Mutations in a minibinder designed against a transglycosylase SLT domain-containing protein

The target was a transglycosylase SLT domain-containing protein from Pseudomonadota.

Target sequence: MYKRALLYLLPISLAIMAGNARAECWHDAAKSYGLEPLELGAIACVESRLNAGAISPVGARGVMQVMPSNAHAVGMHPDLLWDACTNIYMGAFVLAQMKARYGDTWEAVGAYNASCTKLKGASCRKARTEYAWLVYRARQRLERTGKCT

Starting binder sequence: MDEALLAAFEAAFDDDGLDDDEFKDALKNYLGENYYDDSGRRLDDNTLDFIVFLVANVLILGGDNFDDLPDITPRERRFLEQLARALRRRRR

Structure prediction before any mutation:
């Protein structure tokens, strides 16, 4: 009885289930990479406001704004990035790579957006910190209201 | 409690260690013991980790580089500035 009550409470707290992707995609992708669905959802809020059709000026695609080069790196055709569930899995993979490089820290979250291949030192630190701030704020809003805004 | 944090900060600063786990752990412990959310509950681990990350970066960048944080509230700004300023005053 107690364990079943806790399971029912968990789905109610995640607004990610109301986005453009099926709820199982968020949970499955997070589980596959040892991540939390809420942190994926917070990144998706910042990147696209959960819009599977979003494209950036530099070609980042979909819910998690994955670059085509990330799809190529794993042998995936980049047209698959328009599928919301595939995009979420690829975003989770990218975040997991950042956590492998920088630790399970907010630095890794900042690195999801600010790779810092050109930016160095203080400029890189500033860019990563600003992005992490946006993700932190989005995470709080998702937890509190179930919405990106 | 302030004394332990200030000792950890001085050691980290002298060794270019503001990104080091020793300083960050000391700051996290200080924040967890001295700050509560609006409901009077302890701050959760994710919030503590974020504040530590943010404050460490403010200290490394010289303490004024976060004026441009999108939609920062006056309360959030005062909190971060007061904490960073208190740590810096100890170095004088």
């Amino acid at each position: 009885m107690y364990k079943r009550a806790l399971l029912y409470l968990l789905p109610i707290s995640l607004a990610i289930m109301a986005g453009n992707a099926r709820a199982e995609c968020w949970h499955d992708a997070a589980k596959s990479y040892g991540l939390e669905p809420l942190e994926l959802g917070a990144i998706a809020c910042v990147e696209s406001r959960l819009n599977a059709g979003a494209i950036s000026p530099v070609g980042a695609r979909g819910v998690m704004q994955v670059m085509p080069s990330n799809a190529h790196a794993v042998g995936m055709h980049p047209d698959l990035l328009w599928d919301a569930c595939t995009n979420i899995y690829m975003g989770a993979f990218v975040l997991a790579q950042m956590k492998a490089r920088y630790g399970d820290t907010w630095e890794a979250v900042g690195a999801y957006n600010a790779s810092c291949t050109k930016l160095k030192g203080a400029s890189c630190r500033k860019a990563r910190t600003e992005y992490a701030w946006l993700v932190y704020r989005a995470r709080q809003r998702l937890e509190r209201t179930g919405k990106c805004t | 409690m302030d004394e332990a944090l200030l000792a950890a900060f001085e050691a980290a600063f002298d060794d270019d260690g503001l990104d080091d786990d020793e300083f960050k752990d000391a700051l996290k412990n200080y924040l967890g013991e001295n700050y509560y959310d609006d409901s009077g509950r302890r701050l959760d681990d994710n919030t503590l980790d974020f504040i530590v990350f943010l404050v460490a970066n403010v200290l490394i960048l010289g303490g004024d580089n976060f004026d441009d944080l999108p939609d920062i509230t006056p309360r959030e700004r005062r909190f971060l500035e007061q904490l960073a300023r208190a740590l810096r005053r100890r170095r004088r």

All structures and outcomes below come from computational prediction, and none was measured in an assay.

Design 1. The binder mutations F50->M, L69->N and P70->L together underperformed the starting sequence in silico. In helix 3, M50 reached the same target residues as the phenylalanine had: W106, A132, W133 and Y136. In the loop after that helix, binder L69 had rested against target E130 and W133, whereas the polar N69 made no lasting contact. L70 lay against target E130, W133 and L134 but lacked the proline's backbone hydrogen bond to W133, and the salt bridge from binder D68 to target K126 also disappeared. A looser grip by this loop may have outweighed new contacts from binder N46 and T47, although no single mutation could be blamed. The starting sequence remained the working design.

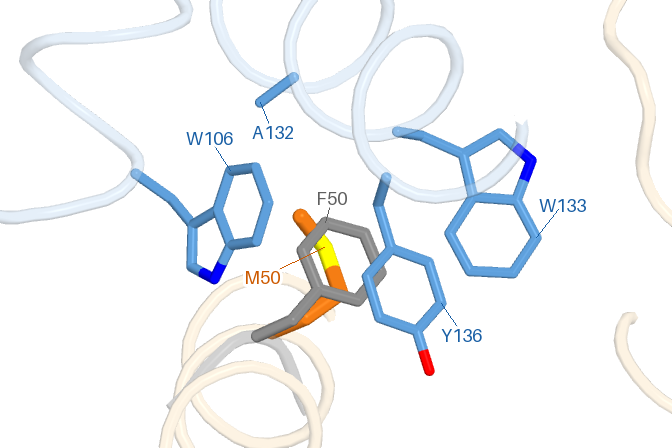
F50->M beside target W106, A132, W133 and Y136, with the old side chain in gray, the new one in orange and target residues in blue. Dashes in these pictures mark polar contacts in a single prediction; the text counts only contacts that most of the models share.

Design 2. L54->M, in binder helix 3, was predicted to boost binding. The leucine had touched only target W133, while the methionine kept that contact and also reached target T129. Its longer, unbranched and flexible side chain probably fitted the space between these residues better. Elsewhere, binder N46 gained a backbone hydrogen bond to target W106. The mutation was carried forward into the working design.

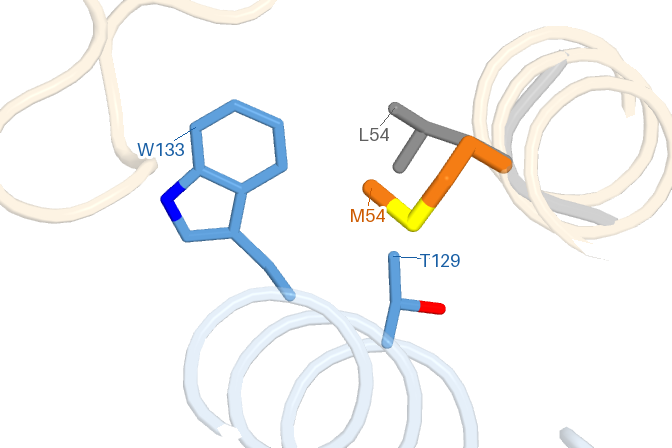
L54->M with target T129 and W133.

Design 3. With N46->H, F53->I and E76->H in the binder, the modelled interface deteriorated sharply. The binder could not be placed reliably on the target, so only the former contacts could be examined. In helix 3, N46 had lain against target W106, and F53 against target W106, E107, T129 and A132. In helix 4, E76 had touched target W133. A compact, branched isoleucine would be unlikely to cover as much surface as the phenyl ring, but either histidine could also have contributed. None of these mutations was kept.

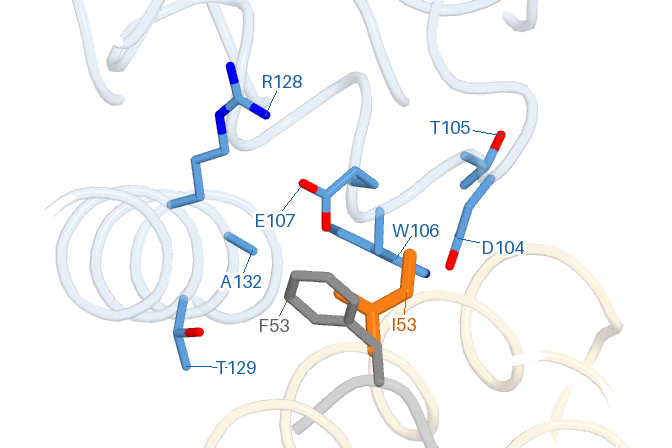
F53->I, laid onto the earlier design's pose, with target D104, T105, W106, E107, R128, T129 and A132.

Design 4. A binder carrying A11->R, N46->Y and V58->A outperformed the working design in silico. Position 11 in helix 1 and position 58 in helix 3 had no stable contact with the target before or after. Y46 retained the asparagine's backbone hydrogen bond and packing with target W106, and extended to target Y136 and R139. A tyrosine ring suits such a patch because it can lie against both aromatic side chains and the long stem of an arginine. Binder T47 also settled against target Y136 and binder N57 made a hydrogen bond to target T129, while binder F53 drew away from T129. Y46 was the most plausible source of the gain, though it was not tested alone. All three mutations entered the working design.

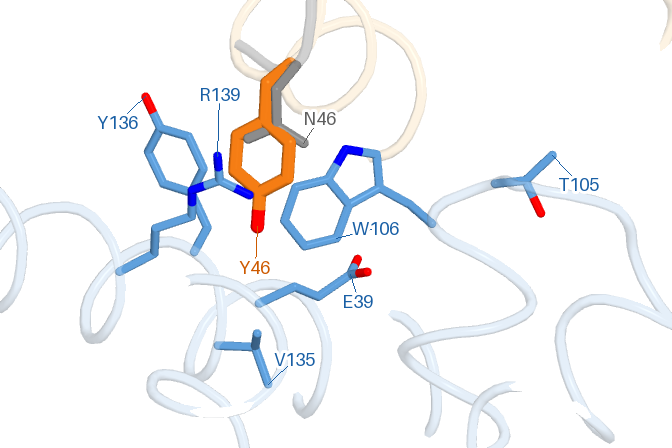
N46->Y with target E39, T105, W106, V135, Y136 and R139.

Design 5. The binder mutations F53->L, I60->Y and E76->P were predicted to diminish binding greatly. The prediction did not settle on a dependable arrangement of the two chains. Previously, F53 had covered target W106, E107 and A132, I60 had leaned on target R125, and E76 had touched target W133 and formed a salt bridge with target R137. Proline cannot supply that charge and may disturb helix 4, leucine offers less surface than phenylalanine, and tyrosine is much bulkier than isoleucine. These possible causes could not be separated, and the working design was retained.

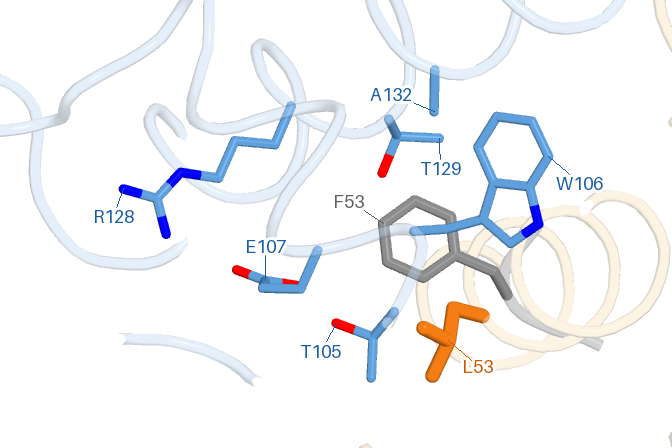
F53->L, laid onto the earlier design's pose, with target T105, W106, E107, R128, T129 and A132.

Design 6. D15->A, in binder helix 1, left predicted binding essentially unchanged. Neither the aspartate nor the alanine engaged the target, which was consistent with this charge being dispensable. Binder F53 regained its contact with target T129, without evident benefit. The mutation was not adopted.

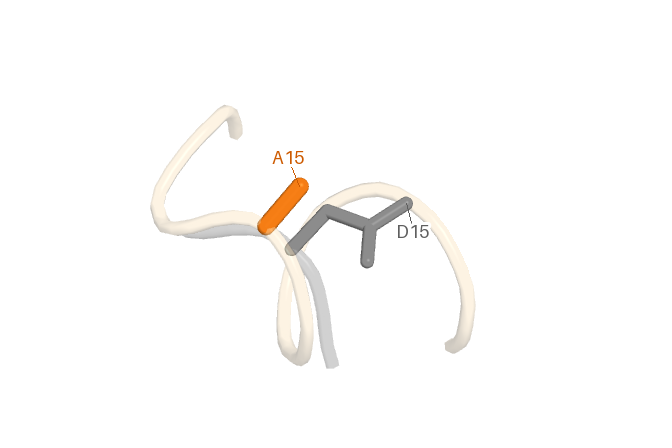
D15->A, with no target residue close enough to be drawn.

Design 7. The modelled interface deteriorated when the binder received L43->Y, I60->A and R75->A. Loop position 43 and helix 4 position 75 stayed clear of the target in both forms. A60, in helix 3, still touched target R125, but a methyl group offers the arginine's stem less nonpolar surface than isoleucine does. The salt bridge from binder D19 to target R125 was lost, as was the hydrogen bond from binder N57 to target T129. Weaker support around R125 was one possible explanation, though indirect effects of the other mutations could not be excluded. The set was discarded.

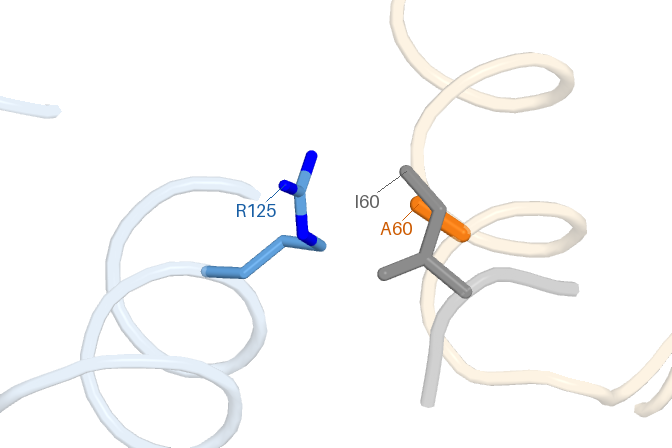
I60->A with target R125.

Design 8. Combining I60->E, L61->Y and L69->I in the binder gave a design that underperformed by a wide margin in silico. Each new side chain kept its predecessor's target partners: R125 for E60; A122, R125 and K126 for Y61; and E130 and W133 for I69. The losses lay around them. Binder D19 and N57 gave up their salt bridge and packing, respectively, with target R125, and binder P70 lost its backbone hydrogen bond to target R137. Binder D68 also came close to the like-charged target E130. The altered shapes may have shifted the end of helix 3 and the following loop, and placing an acid beside R125 did not rescue the combination. The working design stood.

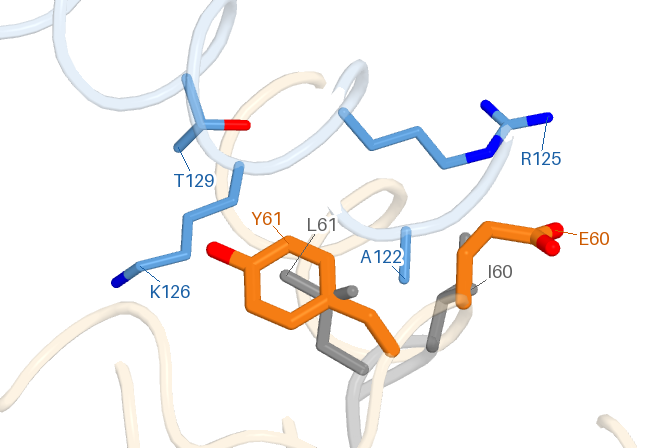
L61->Y and I60->E with target A122, R125, K126 and T129.

Design 9. S39->D, M54->F and Q82->E in the binder caused a large drop in predicted binding. Loop position 39 and helix 4 position 82 made no persistent target contact with either side chain. F54 touched target T129 and W133, as the methionine had, and binder F53, N57 and P70 gained some packing. However, the hydrogen bonds from binder T47 to target Y136 and from binder N57 to target T129 were lost, along with the salt bridge from binder D68 to target K126. A rigid ring may have fitted poorly where the flexible methionine had been accommodated, although the added negative charges could also have mattered. These mutations were not carried forward.

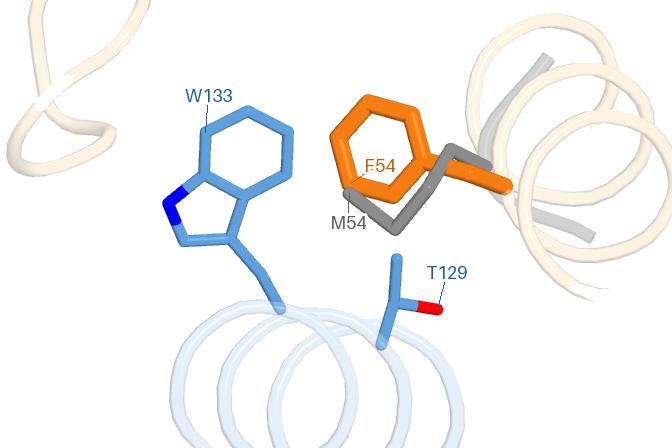
M54->F with target T129 and W133.

Design 10. The single binder mutation D20->A underperformed in silico. This loop residue had no lasting contact with the target as either aspartate or alanine. Binder F53 picked up target T129, but the hydrogen bonds from binder N57 to target T129 and from the backbone of binder P70 to target R137 were lost. The contacts did not reveal how the mutation produced these changes. D20 was retained.

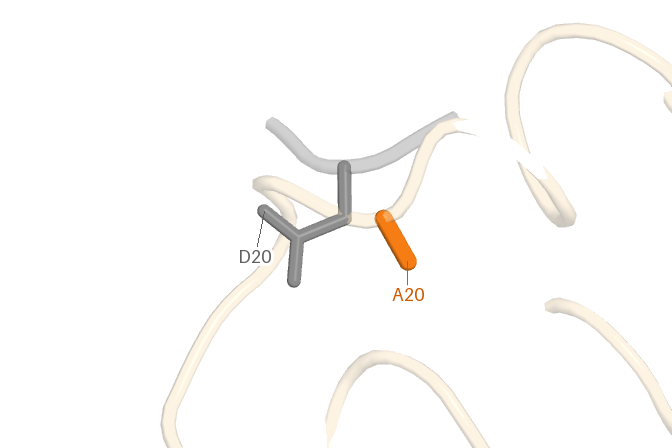
D20->A, with no target residue close enough to be drawn.

Design 11. The binder mutations F53->L, P70->V and D71->G led to a severe deterioration of the modelled interface. No trustworthy placement of the binder emerged. In the working design, P70 had rested on target L134 and made backbone hydrogen bonds to target W133 and R137, and the backbone of D71 had also bonded to R137. Removing a proline and adding a glycine would be expected to make this loop more flexible. The design also shared with designs 3 and 5 the loss of the F53 ring from beside target W106, which suggested a common cause without proving one. The working design was left as it was.

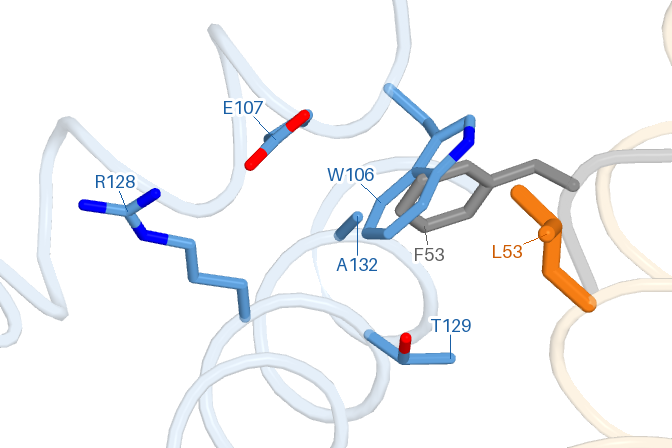
F53->L with target W106, E107, R128, T129 and A132.

Design 12. D71->E, in the binder loop after helix 3, performed about as well as the working design in silico. The glutamate preserved the hydrogen bond to target R137. Because that bond came from the backbone, a slightly longer acidic side chain would not be expected to disturb it. Binder F53 made additional contact with target R128 and T129, to no clear advantage. The aspartate was kept.

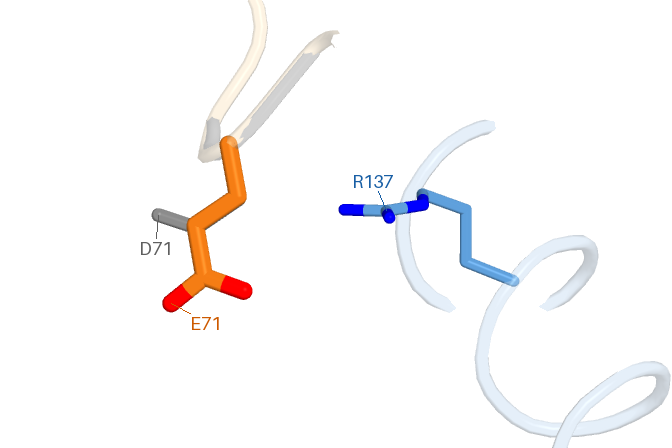
D71->E with target R137, the old binder laid onto the new pose.

Design 13. Introducing F53->A, M54->F and Q82->R into the binder was predicted to diminish binding drastically. The model gave no reliable position for the binder. Alanine removed the ring that had lain against target W106, E107 and A132, and phenylalanine replaced the methionine that had met target T129 and W133. Q82 had not been part of the interface. Moving the aromatic ring one position along helix 3 thus did not appear to substitute for F53, although, as in design 9, the effect of F54 was confounded with a mutation at position 82. The combination was rejected.

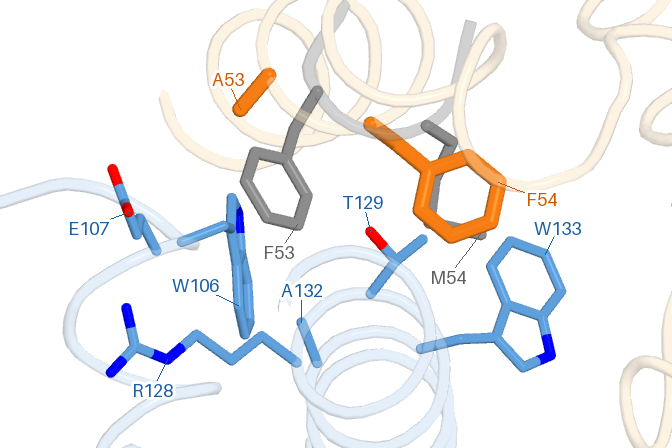
F53->A and M54->F with target W106, E107, R128, T129, A132 and W133.

Design 14. With K24->E in binder helix 2, the modelled interface deteriorated. Neither side chain made steady contact with the target, yet the salt bridge from binder D19 to target R125 and the hydrogen bond from binder N57 to target T129 both disappeared. Reversing the charge may have unsettled the nearby acidic loop that carries D19, but the contacts did not establish this. K24 stayed in the working design.

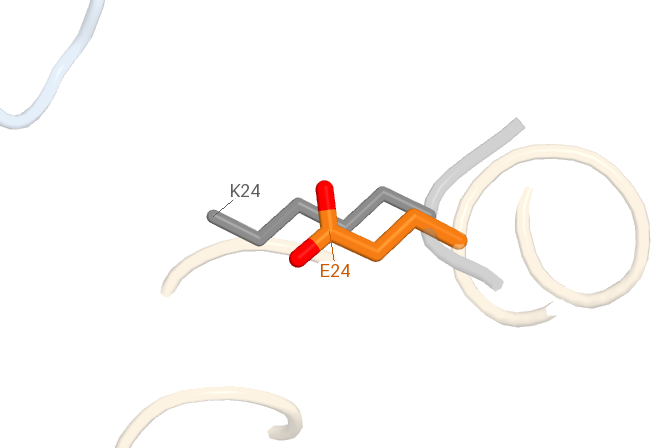
K24->E, with no target residue close enough to be drawn.

Design 15. D44->T made no appreciable difference to predicted binding. This binder residue, in the loop before helix 3, did not engage the target in either form, and the rest of the interface was unaltered. The mutation was not taken forward.

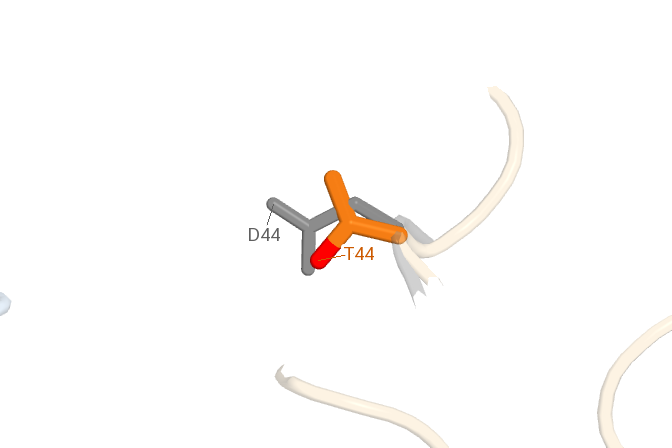
D44->T, with no target residue close enough to be drawn.

Design 16. D68->V, in the binder loop after helix 3, was predicted to diminish binding. The aspartate had formed a salt bridge with target K126, whereas the uncharged valine only grazed target K126 and E130. The hydrogen bonds from binder N57 to target T129 and from binder P70 to target R137 were also lost, although binder F53 regained contact with T129. The salt bridge probably helped to hold the loop against this charged part of the target. D68 was retained.

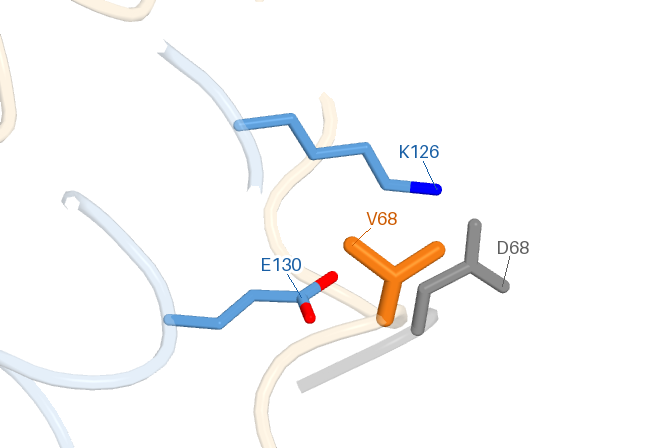
D68->V with target K126 and E130.

The best design overall was design 4, which carried A11->R, N46->Y, L54->M and V58->A. It far outperformed the starting binder in silico, and its interface was predicted with confidence.

Final binder sequence: MDEALLAAFERAFDDDGLDDDEFKDALKNYLGENYYDDSGRRLDDYTLDFIVFMVANALILGGDNFDDLPDITPRERRFLEQLARALRRRRR

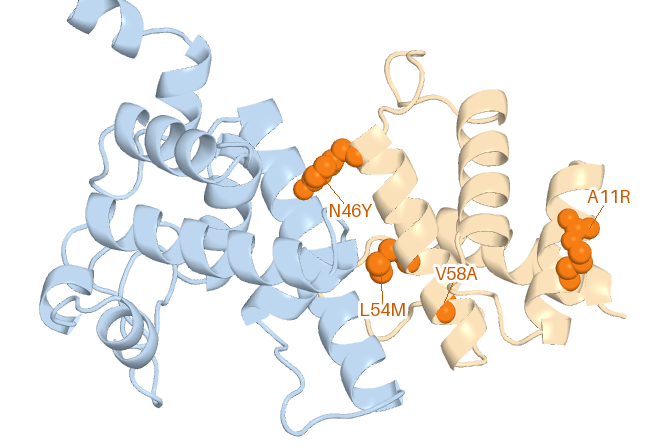
The whole final complex, with the target in pale blue, the binder in pale orange and side chains that differ from the start as orange spheres.

For this target, the predictions favored a binder helix that laid large side chains across target W106, A132, W133 and Y136. On the binder, these were aromatic rings at Y46, F50 and F53 and a flexible methionine at position 54, with T47 hydrogen bonding to target Y136. Further along, they favored a polar N57 bonded to target R125 and T129, with aliphatic I60 and L61 beside R125. Acidic binder residues met the surrounding positive charges, pairing D19 with target R125, D68 with target K126 and E76 with target R137. The binder loop from L69 to I72 contributed nonpolar packing around target W133 and backbone hydrogen bonds to W133 and R137.

The predictions disfavored the binder mutations D68->V, D20->A and K24->E individually, even though the last two lay outside the contact surface. They also disfavored every design that replaced binder F53, I60, L69, P70 or E76, or put phenylalanine at position 54, although those mutations were only tested in combinations. D15->A, D44->T and D71->E were tolerated in the models but brought no predicted gain.